The target was a bacterial dinitrogenase iron-molybdenum cofactor biosynthesis protein.

Target sequence: MIRIACATDDDVHFYHGHFGDAPYYLIYEMEEDGRYSVAERIENTAPEERMHGDPEKAKGIMEIMKKEFVDVLINIQFGPNIKRIRKNFVPVLSNIKEIEPALNHLANRMGEIKEELKNQEKKIIILP

Starting minibinder sequence: MTPEEDRRFERAREIALAAARELLRRFPDNPEARTFAEFILAIMNRAPQPKGNPNHLKMLIEEIEDFADVLERHGMGEEARELRELVS

Folding the sequences together gives this model.
């Protein structure tokens, strides 16, 4: 079983901006056979008042994901902190805008995800 | 995980939780101390058993190492040394 954070503002589509800027996240749990369900909805409480290029927002998002024991981050785009993301999480760059259709594709790549989770620096997975 | 590795991690978890509580007691108004102690309390109490996801164990070990640095900066060097030894 893996835990997947989906950036969104409408529960249906990935967030239109960078992963870290989304107002909230749906945490999906995906089983070994590719079945999945929503486990949590997590508000983005990362600091907002730090408008100028301060890395504290990126640190806050990663701490939220660590506390939720997330394995995979998925969105249509990621911010400049992709290098920090790849240390702890498998980033999935989706060309599919809809969350559940994208998760159906990701379910066929569970072996690849599990192998990447073993690596010190995870590779980016691109959907489809 | 071997039984010995499991015991070392569980001891490290116990020390980290106790140190986090002590850090909050000693330095309740220090932002660094409060932030790291609250984070350790959150993730170490929720931590799955070590035979679970190896990515989660790796993350927890790295957080313990970062916490040891914070403990050393706040006068809790003995706890920092013990934690580093247990997760090395």

All structures and outcomes here were computed rather than measured, with each change in binding reflecting how a structure prediction model judged that variant's interface.

The first step changed M to F at position 59, in the binder's third helix, and gave a poorer predicted binder. M59 had rested against target K66 and F69. The ring kept those neighbours and also reached target N88 and F89, but the pose shifted. New polar contacts formed, while binder F39 lost target K66 and binder N55 lost target L117. The rigid ring may have fitted only by displacing the binder. The starting design remained the incumbent.

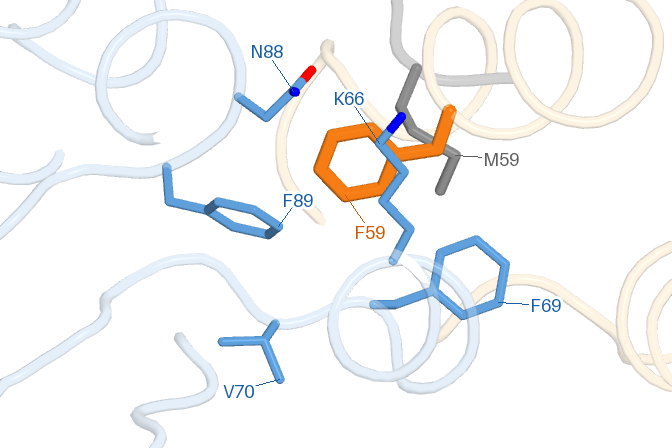
M to F at position 59 near target K66, F69 and N88, with the old side chain gray, the new one orange and target residues blue. These views use one predicted model apiece and draw its polar contacts as dashes; some don't hold up in repeat predictions, and the text doesn't count them.

Next came R to Y at position 46, in the second helix, and predicted binding was reduced. R46 had formed a salt bridge with target E68, hydrogen-bonded to the backbone of target K67 and leaned on target F69, though it also lay near the like charge of target R3. The variant could not be placed reliably. Tyrosine cannot supply the salt bridge, which may explain the loss.

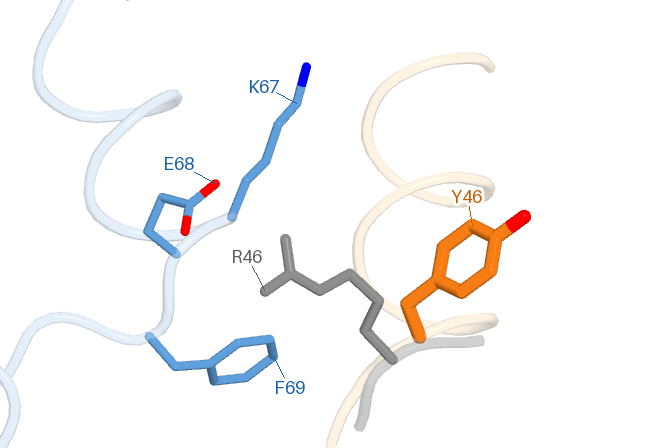
R to Y at position 46, with target K67, E68 and F69.

With N to Y at position 55, in the third helix, the design came out far behind in the prediction. The small amide had touched target L117 and hydrogen-bonded to target K122. No dependable pose emerged for the tyrosine variant, so a poor fit of the broad, stiff ring was only a possible explanation.

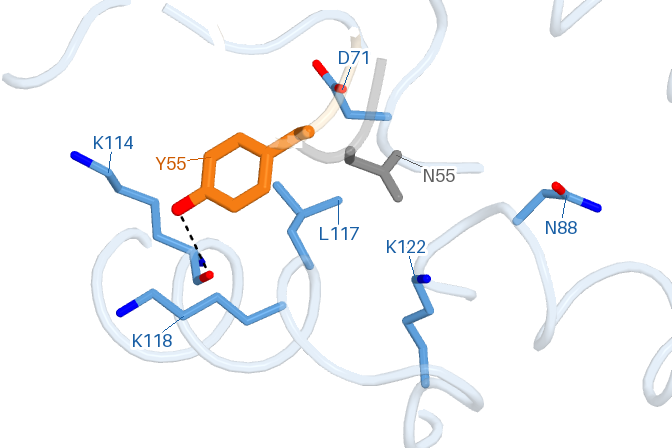
N to Y at position 55, with target D71, L117 and K122.

The fourth step paired F to Y at position 39 with L to I at position 60, and the result was a much poorer predicted binder. F39, in the second helix, had lain across target E63, K66 and K67, whose long side chains offer nonpolar stems to a ring. L60, in the third, had touched target F69. The variant's placement was uncertain. Either the added hydroxyl or isoleucine's branch near the backbone could have upset a close fit.

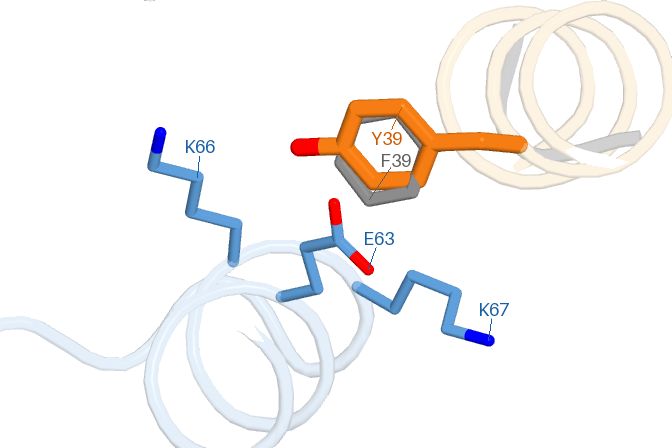
F to Y at position 39, laid onto the earlier design's pose, with target E63, K66 and K67.

Changing T to H at position 35, in the second helix, greatly improved predicted binding. Threonine had made no lasting contact with the target, whereas histidine hydrogen-bonded to target E63. Its longer reach and ring NH suited a carboxylate partner, and probably extended the interface beside binder F39. This variant became the incumbent.

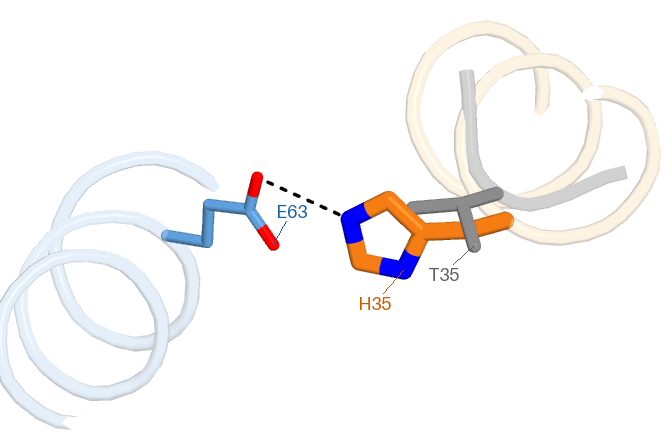
T to H at position 35, with target E63.

The sixth step combined I to R at position 43 with R to K at position 46, both in the second helix, and fell far behind the incumbent in the prediction. I43 had sat against target K66 and F69, and R46 had bridged to target E68. The model found no trustworthy arrangement. Arginine at 43 may have put an unwelcome positive charge among the target's lysines, but this step could not separate the edits.

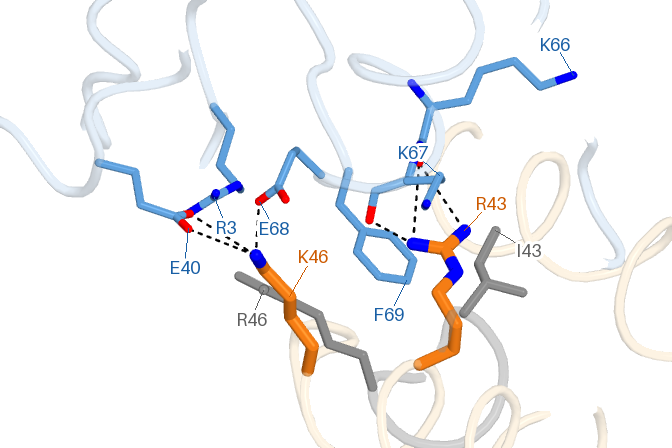
I to R at position 43 and R to K at position 46, with target K66, K67, E68 and F69.

P to F at position 50, in the second helix, came with F to L at position 67, in the third, and together they made a better predicted binder. Proline had not engaged the target, but the new ring settled against target R3 and F69, partners well suited to an aromatic face. Binder position 67 stayed out of contact before and after. Binder H35 also nestled against target E63, and binder I43 moved from target K66 to K67. The contacts pointed toward F50, without isolating it. Both edits joined H35 in the incumbent.

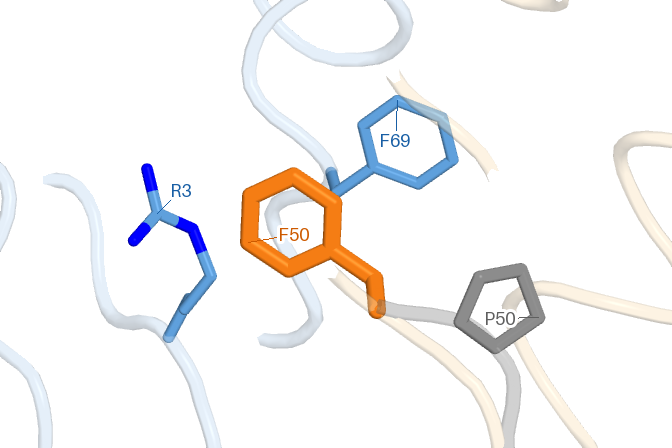
P to F at position 50, with the old binder laid onto the new pose, beside target R3 and F69.

The eighth step made F to V at position 50 and H to K at position 56, and predicted binding was sharply reduced. Valine still touched target F69 but no longer reached R3. H56, in the third helix, had lain against target F69 and D71, hydrogen-bonding to the former's backbone and to the latter. Lysine kept the F69 contacts and gained a salt bridge with D71 and a bond to the target's V70 backbone. However, binder N53 and N55 lost their bonds to D71, and N55 its bond to target N88. The salt bridge apparently could not offset the smaller side chain at 50, the disturbed polar network, or both.

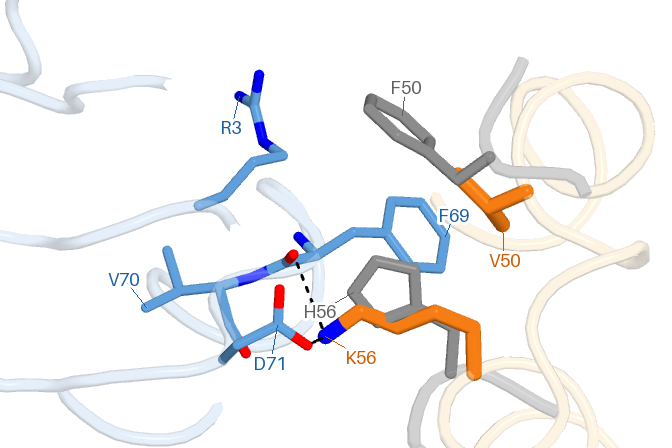
F to V at position 50 and H to K at position 56, with target R3, F69, V70 and D71.

After N to D at position 55, predicted binding was essentially unchanged. In the incumbent, N55 had hydrogen-bonded to target D71, K122 and the N88 backbone, and touched L117. Aspartate, which lacks the amide's donor group, only grazed target L117 and K118, and binder N53 lost its bond to D71. These bonds evidently mattered less than they appeared to. The incumbent was kept.

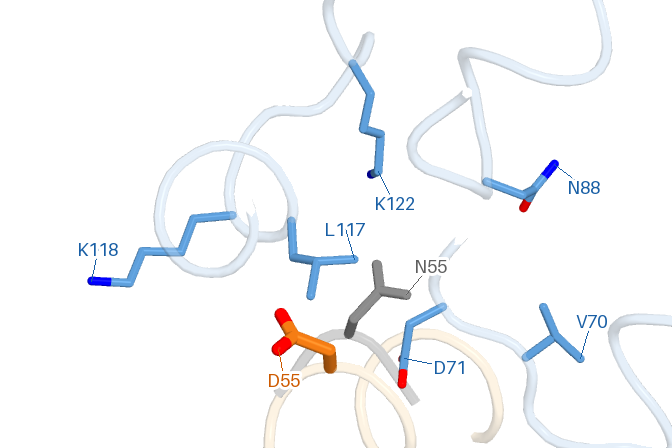
N to D at position 55, with target D71, N88, L117 and K122.

The tenth step joined N to R at position 55 with E to R at position 82, and came out about level in the prediction. R55 traded the amide's hydrogen bonds for a salt bridge with target D71 and still touched L117. Position 82, in the fourth helix, made no persistent contact in either form. Since position 55 accepted either charge and a long side chain, tyrosine's trouble there may have been its rigid shape, although it was tried in an earlier design. Neither edit was retained.

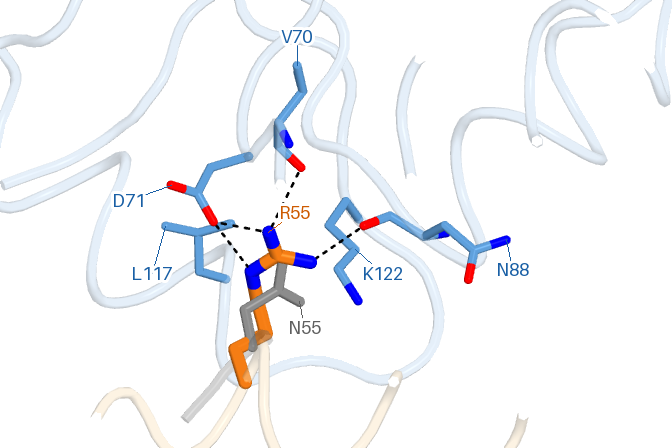
N to R at position 55, with target D71, L117 and K122.

R to K at position 46, this time with E to Q at position 62, left predicted binding about where it was. Lysine preserved the contacts with target E68, F69 and the K67 backbone, and was no longer close to target R3. Glutamine, in the third helix, gave up the hydrogen bond from E62 to target N88. Lysine's adequacy here suggested that arginine at 43 had been the main problem in the sixth step. The incumbent stood.

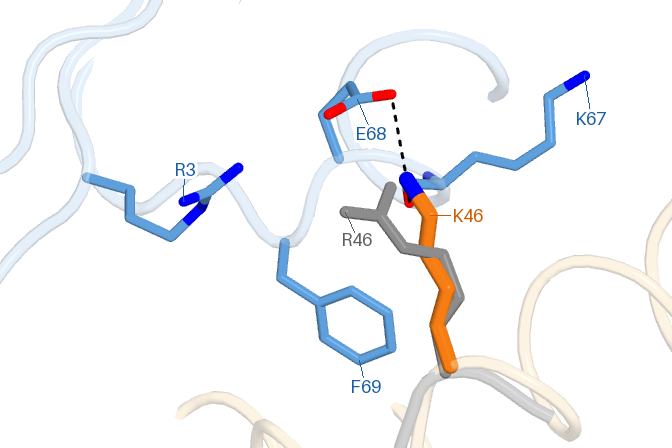
R to K at position 46, with target R3, K67, E68 and F69.

The twelfth step took I to G at position 43 and F to D at position 50, yielding a far poorer predicted binder. I43 had been touching target K67, and F50 target R3 and F69. The variant had no reliable pose. Both edits removed nonpolar surface, and glycine may also have loosened the helix, so neither could be blamed alone.

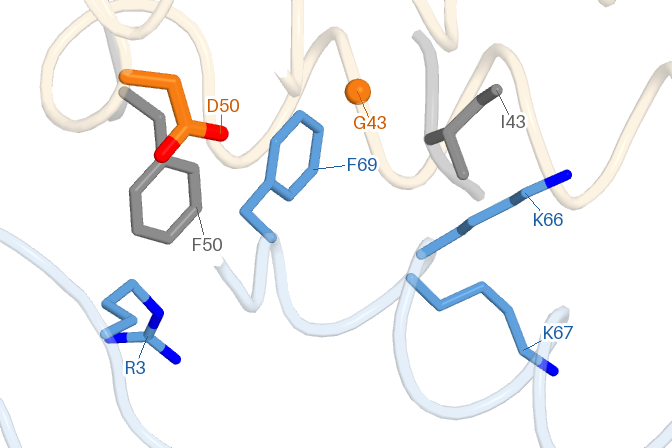
I to G at position 43 and F to D at position 50, laid onto the earlier design's pose, with target R3, K67 and F69.

On its own, F to P at position 50 was expected to hurt badly. The restored proline lost the ring's contacts with target R3 and F69, and binder K58 lost its bond to the backbone of target K87. Because binder L67 was still present, this reversal isolated the value of F50 and supported crediting it for the seventh step's gain.

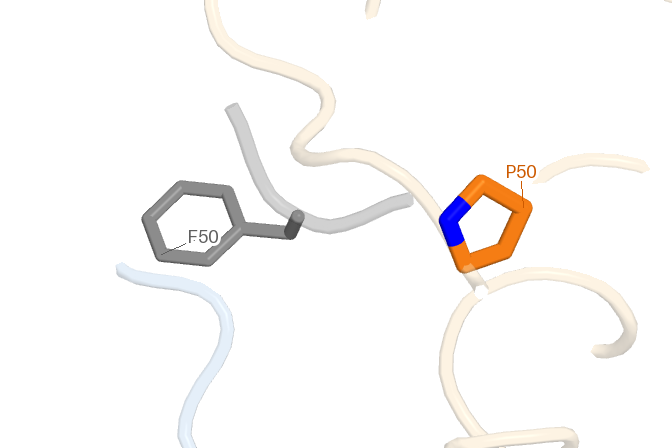
F to P at position 50, with the old binder laid onto the new pose and no target residue near enough to draw.

E to D at position 62 was expected neither to help nor to hurt. The shorter acid no longer bonded to target N88, and binder N53 and K58 lost their bonds to target D71 and K87. As with glutamine, the link from position 62 to N88 seemed dispensable. The edit was not carried forward.

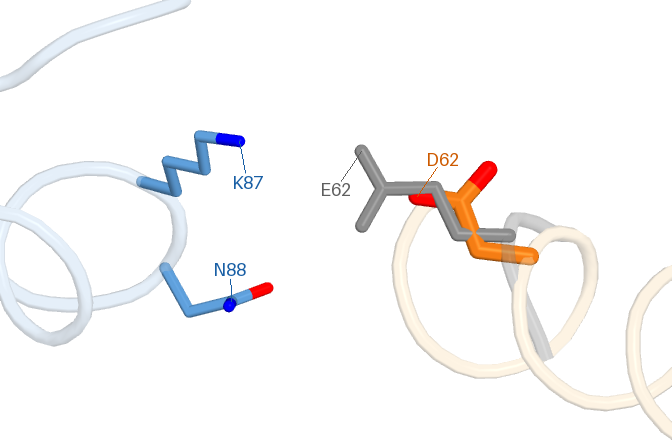
E to D at position 62, with target K87 and N88.

The fifteenth step, R to E at position 46 with M to R at position 59, came out behind in the prediction. Glutamate still touched target F69 but lost the E68 salt bridge and the K67 backbone bond. R59 exchanged methionine's contacts with target K66 and F69 for a hydrogen bond to the target's V70 backbone. Reversing the charge near E68 was a plausible cause, consistent with the tyrosine and lysine results at 46, though R59 may have contributed.

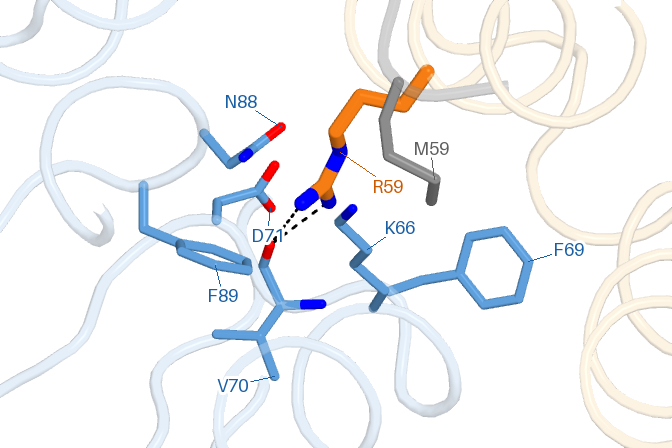
M to R at position 59, with target K66, F69 and V70.

With M to A at position 59, predicted binding hardly moved. Alanine lost touch with target K66 and F69, and binder N53 and N55 lost their bonds to target D71. Methionine's contacts therefore seemed to add little, and phenylalanine's earlier cost more likely came from crowding. The incumbent stayed.

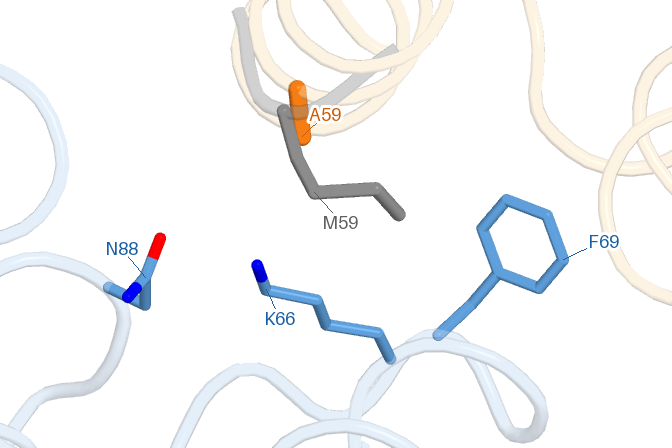
M to A at position 59, with target K66, F69 and N88.

The best design overall came from the seventh step, carrying T to H at position 35, P to F at position 50 and F to L at position 67. It was a far better predicted binder than the start, with a confidently modelled interface.

Final sequence: MTPEEDRRFERAREIALAAARELLRRFPDNPEARHFAEFILAIMNRAPQFKGNPNHLKMLIEEIEDLADVLERHGMGEEARELRELVS

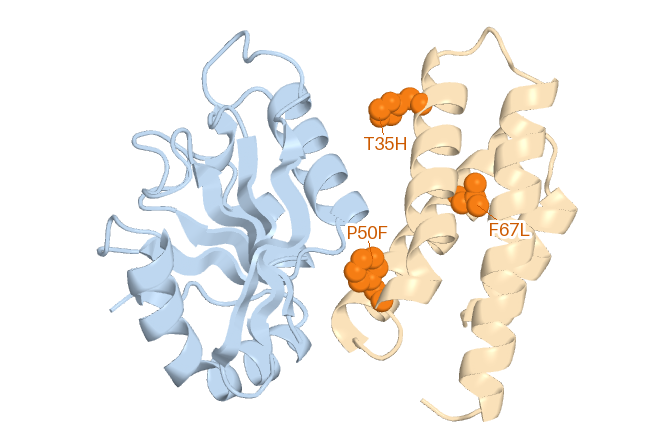
The final complex, with the target pale blue, the binder pale orange and side chains that differ from the start as orange spheres.

For this target, the predictions favored a binder whose second helix covered the stretch from target E63 to F69. The clearest preferences were histidine at binder position 35, bonding to target E63, and phenylalanine at 50, against target R3 and F69. Position 46 did best with a long, positive side chain facing target E68. Binder F39, I43, H56 and L60 looked worth keeping, although each was changed only alongside another edit. Binder positions 55, 59 and 62 were more forgiving, and several modelled hydrogen bonds around target D71 and N88 proved expendable. The predictions argued against tyrosine at 46 or 55, phenylalanine at 59 and loss of the ring at 50, and less firmly against an acid at 46 or arginine or glycine at 43.